An aspartate lies on a strand of the chaperone NapD from Sneathiella, placing a negative charge at the edge of a largely hydrophobic patch. That patch and the loops around it form the site addressed here by an antibody Fv. All structures and outcomes below are computed rather than measured, with binding predicted from a model's assessment of the interface.

Target sequence: MEEEIFVSSLVAQVNAEKLSEIRTAIEAMPYAEVPLFEESGKLVILLDAPSLRDLVAITDQIQDLPDVYSVFPVYQHDEKSAHSDNSEEKLETNIQIPVVEGRI

Starting Fv: VH: EVQLVESGPALVKPTQTLTLTCSFSGFSLSTSGMGVSWIRQPPGKALEWLALIGYSDGSDYITYSSSLKTRLTISKDTSKSQVVLTMTNMDPVDTATYYCARTFRTPFLGYLRVFLWGRGTLVTVSS VL: QPVLTQPPSASGTPGQRVTISCSGSSSIAGYYGFSWYQQVPGTAPKLLIYGKGLRPSGVPDRFSGSKSATSASLAISGLQSEDEADYYCAAVDSSSGITLVFGGGTKLTVL

Structure prediction before any mutation:
């Protein structure tokens, strides 16, 4: 395998009153970013890690944070290839993220 | 053992349409998240990304450079492991080395990473 | 007006540490990370750094990267003569959809 790719997208529900604190904690972790979030406490998390073990470890670390209620993978790519967990969507020309940032 | 090789004309006249083919091996465009980008580089100048075609479970995805999108068409033939770029109305400022490159893109979020580049093919646009 | 700005040149002597900056406009979606590419003259670019500072297999650990929301930095420690090359940063630009953009490149000279 020339280049190993271990990428996951997660959706998490957290305590909305702690949203900023939890985002900061996740963004301080290795391999993790929070590109999208809602005031309701819904987060979309991007993981890009050097191994499957690292993906699993970071996912578990996020689940173990105080006030994180649920974490679900919605896309995952690993060296064993491509079963995304449930919401891989058809994409067309002019693929765009919605203009209004911070919302899903 | 991943390889990409660009092919097409070395010389194109102004106003003509350029067609470039990327022939690749060692990966499949049937793998979710996998794609091929085209990137160009005018002599002595910076890299410019042009287009991406790839696959998410069940569907292709295509993205074009916003400034060039009216001139570009990208397509693939998965069974031949080929990607084709067409660029219309060529002008001398389009003289560049054109690369195809293995690219990863997540569905929806649009996270992009270019991995491995072909050797490039120089296209000169001149009368 | 470039969306990603790099110094046009940088230099150092063997053994030194050199940094190359990459400054993005507000349209840069730095939460997708930054990538860095090395281009030895006459060759195709090669991926050096991606994500939050990961290195592909075969890239020496003397190459490192860091980033913020709209900017990134490549550091090369223990500079060697073979590090003389052009270096490009890249990031996702959200100004008119999700597209990839490259910086203008930095020519690194090893003195």

Binder residues carry H: for the heavy chain or L: for the light chain, and target residues have no prefix. Numbering runs sequentially along each chain and follows no antibody scheme.

In the starting model, that aspartate, D48, forms a salt bridge with H:R113 and a hydrogen bond with H:Y111, while L:Y50 rests against it. CDR-H3 spreads across the neighbouring strands, with H:F104 covering I5, V7, Y75 and H77. From CDR-L2, L:K52 hydrogen-bonds to the backbone of E27, M29 and A32. Each variant is compared with the parent sequence, meaning the best design up to that point.

The first variant combines H:T31H with H:R102Y, and predicted affinity decreases. Both original residues only graze the target. The new tyrosine hydrogen-bonds to E79, while the histidine merely brushes S87. The binder also shifts, moving H:F108 from L36 to V74, so the new bond comes as part of a wider rearrangement. Neither change is kept.

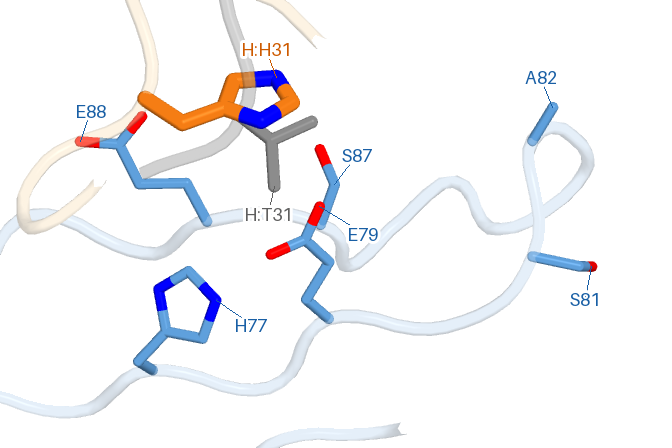
H:T31H is shown near H77, E79 and S87, with the old side chain gray, the new one orange and target residues blue. In every panel, a dashed line is a polar contact in that particular model; some don't hold up in repeat predictions, and the text doesn't count them.

H:F115V together with L:Y32W comes out ahead in the prediction. In CDR-L1, a tyrosine that scarcely reaches P35 and L46 becomes a tryptophan lying against P35 and I104. In CDR-H3, valine gives up most of the phenylalanine's contact with E3 and I5, and H:F108 leaves L36 as the pose adjusts. The broader indole plausibly covers the proline better, though the two effects cannot be separated. Both changes enter the parent sequence.

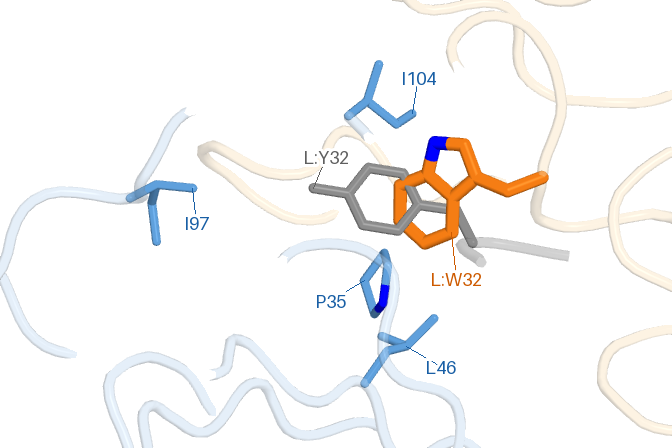
L:Y32W appears beside P35, L46, I97 and I104.

With H:S30A and H:Y111W, the binder is predicted to bind far more weakly. Position H:30 has no lasting contact in either form. Tryptophan at H:111 still meets L46 but loses the tyrosine's packing and hydrogen bond with D48, and H:F104 leaves H77 in the shifted pose. Tyrosine probably suits this boundary because it offers a ring to the leucine and a hydroxyl to the aspartate.

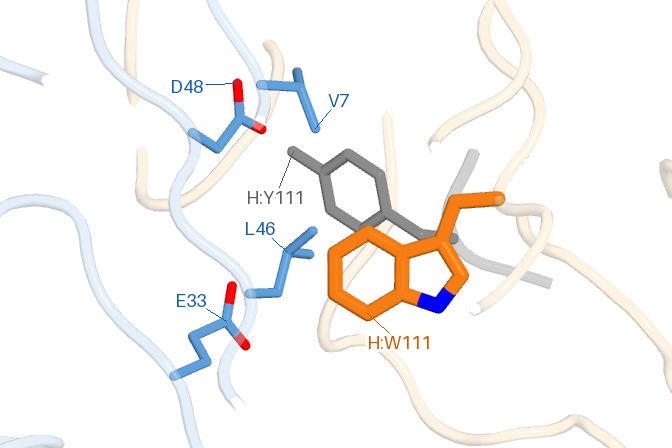
H:Y111W is drawn with V7, E33, L46 and D48.

The pairing of H:T106V and L:L54I is expected to enhance affinity. Replacing threonine's hydroxyl with a methyl moves the contact of H:106 from Y75 to L46, a natural partner for a small nonpolar side chain. In CDR-L2, isoleucine keeps the leucine's contacts with Y31, A49 and P50 but no longer leans on D48. Either change could be responsible, and both are carried forward.

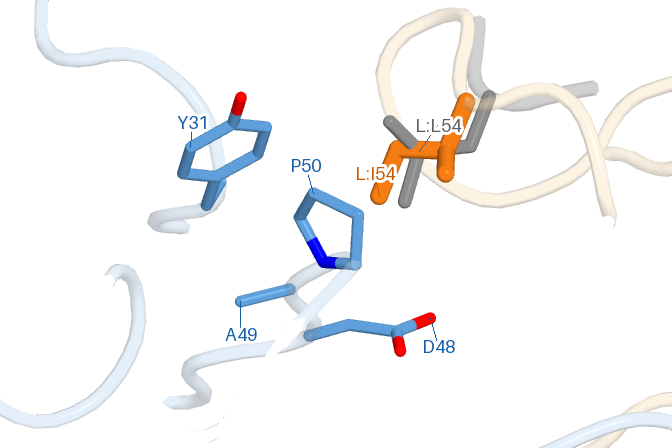
L:L54I sits among target residues Y31, D48, A49 and P50.

H:F104Y and H:P107F, both in CDR-H3, bring a predicted loss. The tyrosine retains I5 and V7 but lets go of Y75 and H77. At H:107, proline rests on Y75, whereas phenylalanine only skims Q76. CDR-H1 finds new backbone hydrogen bonds as the binder moves, but these apparently do not make up for losing the parent's H:R102 salt bridge to E79 and its packing on Y75 and L46.

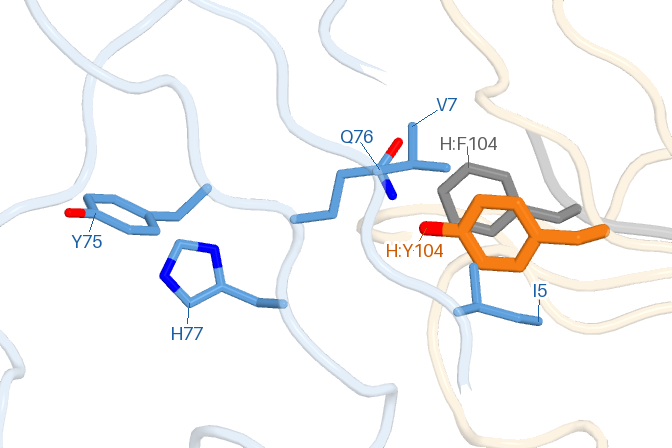
H:F104Y is shown with I5, V7, Y75, Q76 and H77.

For H:S32Y with L:I98D, predicted affinity decreases sharply. The CDR-H1 serine makes a backbone hydrogen bond to Y75, which the bulkier tyrosine exchanges for packing in an altered pose. In CDR-L3, isoleucine lies against V100, while aspartate finds no stable partner. A carboxylate is a poor match for valine, although the lost hydrogen bond may matter as much.

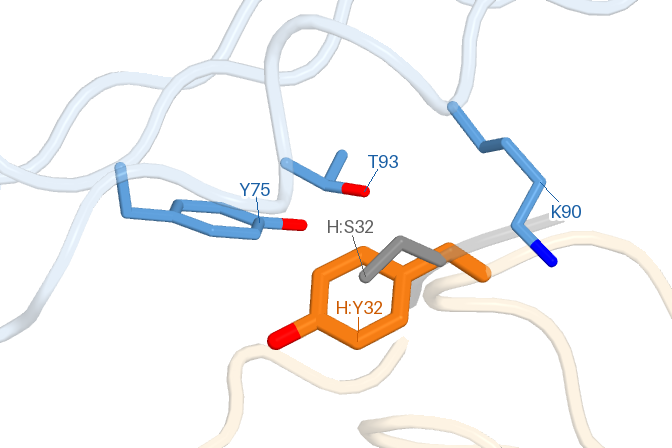
H:S32Y appears with Y75, K90 and T93.

A variant carrying H:R105E and L:Y50I comes out far behind in the prediction. The model cannot place it reliably, so only the old contacts offer clues. H:R105 lightly touches E101, where a glutamate might be repelled, and the framework residue L:Y50 sets its ring against D48, which isoleucine might not reach. Both explanations remain conjecture.

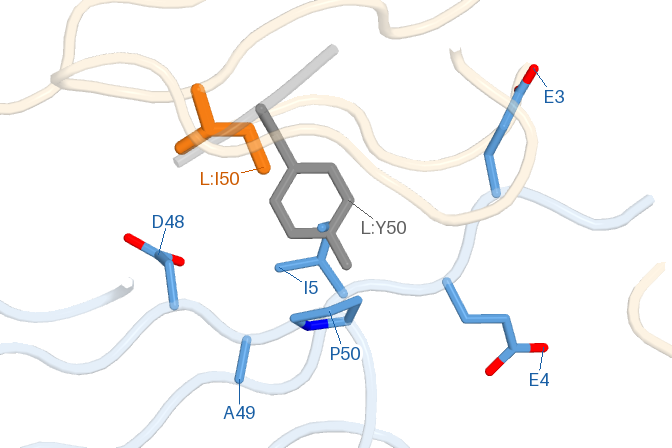
L:Y50I is drawn with E3, I5, D48 and P50.

H:G110W plus L:I54M is expected to reduce affinity. The glycine only grazes V100, and the much larger tryptophan does no more than graze R103. Methionine meets Y31, A49 and P50 just as isoleucine does, and H:R113 even gains a salt bridge to E3. The contacts do not explain this result.

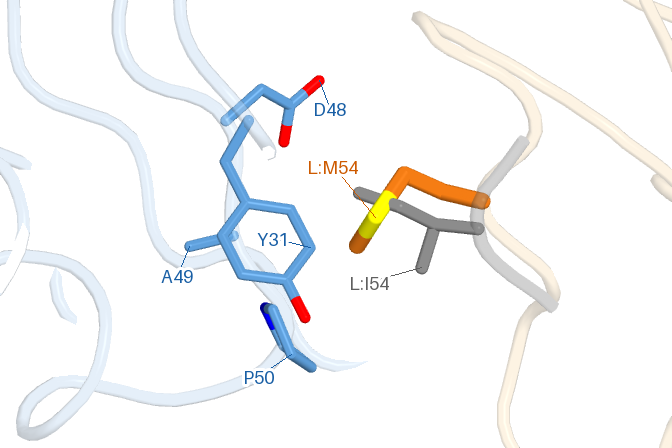
L:I54M lies beside target residues Y31, D48, A49 and P50.

Combining H:F104R with L:P56N produces a large predicted loss. Arginine retains only a faint touch on V7 where phenylalanine spans I5, V7, Y75 and H77. The light-chain proline has just a marginal contact with E3, which asparagine drops. The pose changes, taking H:V106 off L46 and L:I98 off V100. The likelier cause is the exchange of an aromatic ring for a charge over the hydrophobic strands.

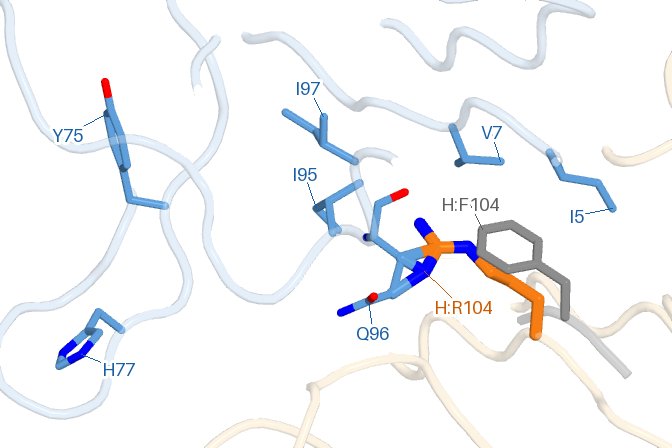
H:F104R is shown with I5, V7, Y75, H77 and I97.

The variant with H:M34H and H:P107F is predicted to bind more weakly. Position H:34 hardly reaches the target as either residue. Phenylalanine at H:107 settles against Q76 in place of the proline's Y75, while H:S32 and H:F104 also lose Y75 and the salt bridge to E79 breaks. Both variants containing H:P107F rearrange similarly, which suggests that the compact, rigid proline helps seat the loop.

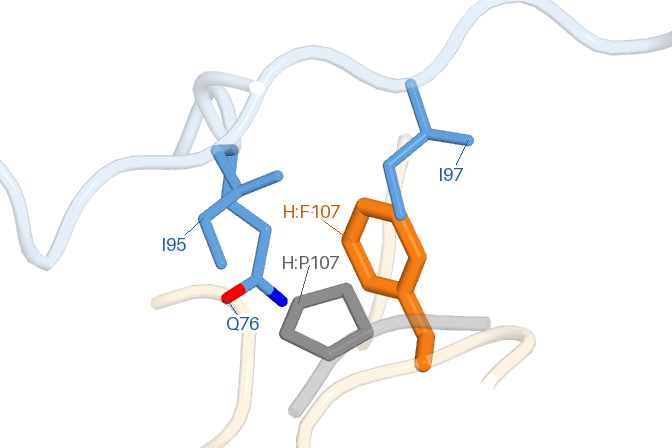
H:P107F appears near Q76, I95 and I97, with the old binder laid onto the new pose.

H:V106N and H:G110D together are expected to reduce affinity greatly. Asparagine abandons the valine's L46 to hydrogen-bond with S9 and lean on Y75. Aspartate loses even the glycine's slight contact with V100. As the binder moves, H:S32 loses its bond to Y75, H:R102 its bridge to E79, and L:Y31 its hold on P35. This stretch of CDR-H3 may tolerate added polarity poorly because its partners are mostly nonpolar.

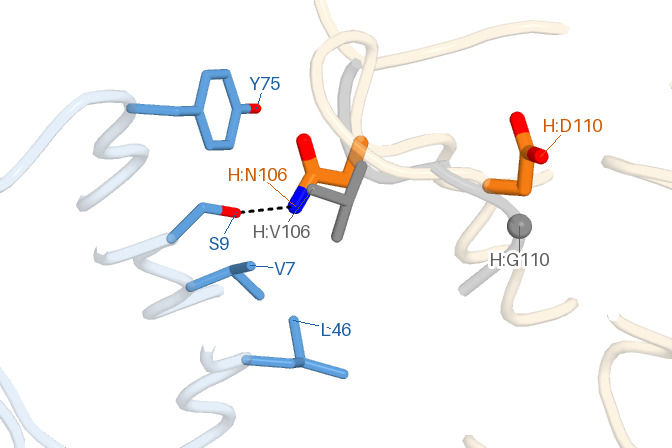
H:V106N and H:G110D are drawn with V7, S9, L46 and Y75.

When H:V115F is paired with L:Y31S, predicted affinity decreases. The restored phenylalanine contacts E3 and I5, but valine also does so in the current parent, so the extra bulk adds no partner. Serine in CDR-L1 keeps P35 and loses the tyrosine's reach to E33. Elsewhere, H:V106 trades L46 for Y75. The lost tyrosine ring may contribute, but so may the reversal at H:115.

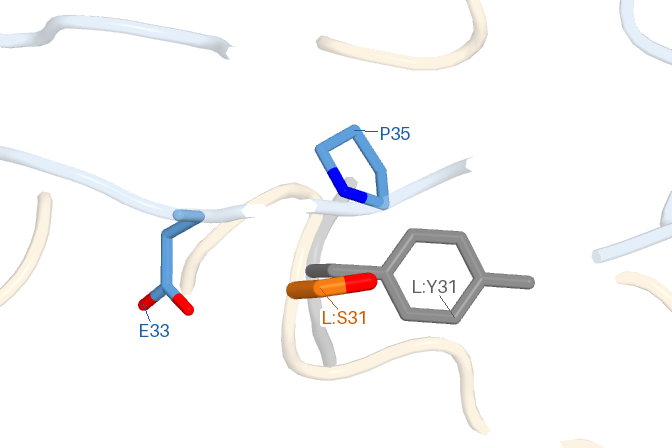
L:Y31S sits next to E33 and P35.

H:F104Y with H:L109K falls far behind in the prediction. Here the tyrosine keeps I5, V7 and H77 and hydrogen-bonds to Y75. Lysine, however, only brushes S9 and V44, whereas leucine nestles against V44 and I97. Other binder residues lose their packing on L46, P35 and V100. A charge at this nonpolar spot is the natural suspect, though H:F104Y accompanies a predicted loss in both its appearances and cannot be cleared.

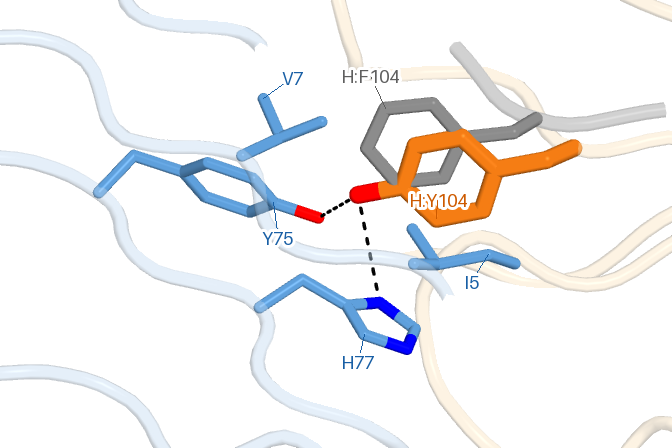
H:F104Y is shown against I5, V7, Y75 and H77.

The changes H:R113K and L:G30R give a steep predicted loss. Lysine preserves the salt bridge with D48, and position L:30 merely swaps a glancing contact with E33 for one with R103. Yet the pose shifts, adding contacts near the target's N-terminus and parting L:I98 from V100. Arginine's flat guanidinium may hold D48 in a geometry that lysine cannot copy, or the new light-chain arginine may be repelled by R103. The contacts do not settle the matter.

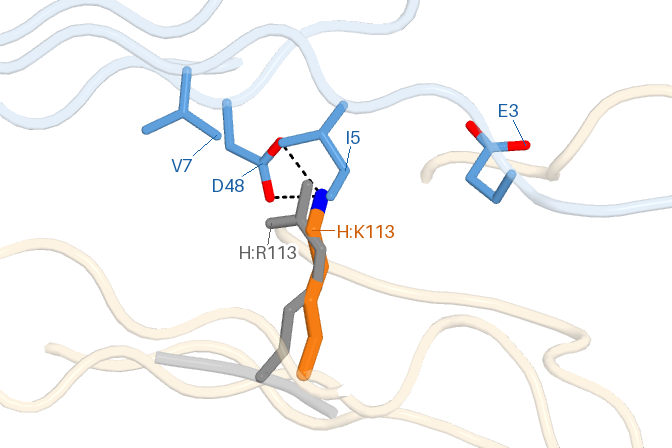
H:R113K appears with E3, I5, V7 and D48.

With H:F108P and L:W32S, the design is predicted to bind more weakly. Proline keeps the phenylalanine's contact with I97 but not with R103, and serine loses the tryptophan's cover of P35 and L36 altogether. CDR-H3 picks up contacts with V7, S9 and P35, while L:I98 leaves V100. The new contacts seem insufficient to replace the two aromatic side chains.

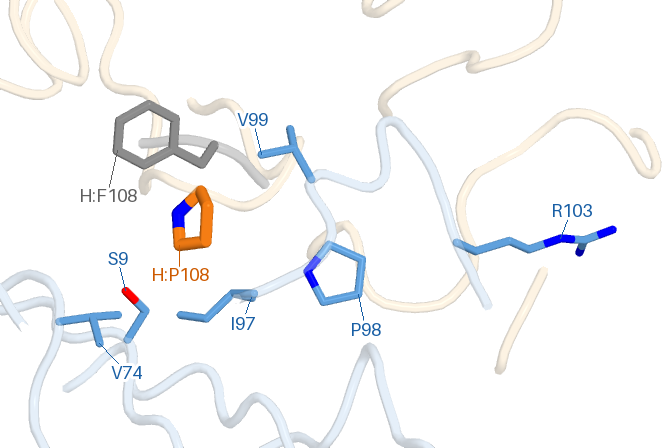
H:F108P is drawn with S9, V74, I97, P98 and R103.

H:F108E combined with H:R113V makes predicted affinity decrease steeply. No dependable structure of the complex emerges, so the new contacts are unknown. In the parent, H:F108 lies against I97 and R103, and H:R113 pairs with D48. Valine cannot form that salt bridge, and glutamate, although it could in principle pair with R103, offers little to I97. Either loss could unsettle the interface.

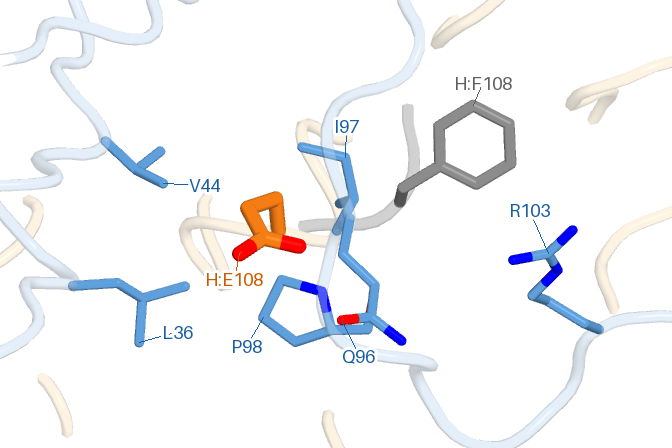
H:F108E is shown near L36, V44, I97 and R103, with the variant laid onto the earlier design's pose.

The best design overall carries H:T106V, H:F115V, L:Y32W and L:L54I. It is predicted to bind much more tightly than the starting Fv, and its interface is modelled with confidence.

Final Fv: VH: EVQLVESGPALVKPTQTLTLTCSFSGFSLSTSGMGVSWIRQPPGKALEWLALIGYSDGSDYITYSSSLKTRLTISKDTSKSQVVLTMTNMDPVDTATYYCARTFRVPFLGYLRVVLWGRGTLVTVSS VL: QPVLTQPPSASGTPGQRVTISCSGSSSIAGYWGFSWYQQVPGTAPKLLIYGKGIRPSGVPDRFSGSKSATSASLAISGLQSEDEADYYCAAVDSSSGITLVFGGGTKLTVL

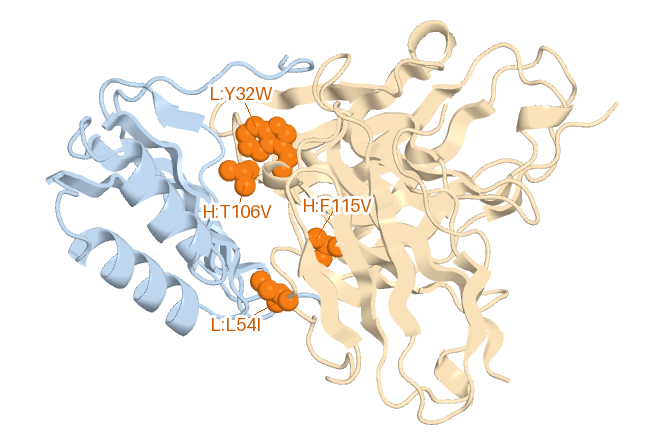
The whole final complex is shown with the target pale blue, the binder pale orange and the side chains that differ from the start as orange spheres.

The predictions favor a binder that lays a mostly nonpolar CDR-H3 across NapD's strands. That means phenylalanine at H:104 over I5, V7, Y75 and H77, a small hydrophobe at H:106 for L46, and proline at H:107 against Y75. An aromatic ring at H:108 and leucine at H:109 meet I97, with the leucine also covering V44, and valine is enough at H:115. The acidic edges call for specific polar partners: tyrosine at H:111 and arginine at H:113 for D48, with L:Y50 alongside, and arginine at H:102 for E79. A small residue at H:32 goes with the backbone hydrogen bond to Y75.

On the light chain, the favored design has aromatics at L:31 and L:32 around P35, and branched hydrophobes at L:54 for Y31, A49 and P50 and at L:98 for V100. L:K52 and L:K67 keep their polar contacts around E33, though neither is varied. The predictions argue against charges at the hydrophobic contacts, added bulk at H:107 or H:110, trimming the CDR-L1 aromatics, and even conservative replacements around D48. Because every variant changes two residues at once, each of these preferences is an inference from paired changes.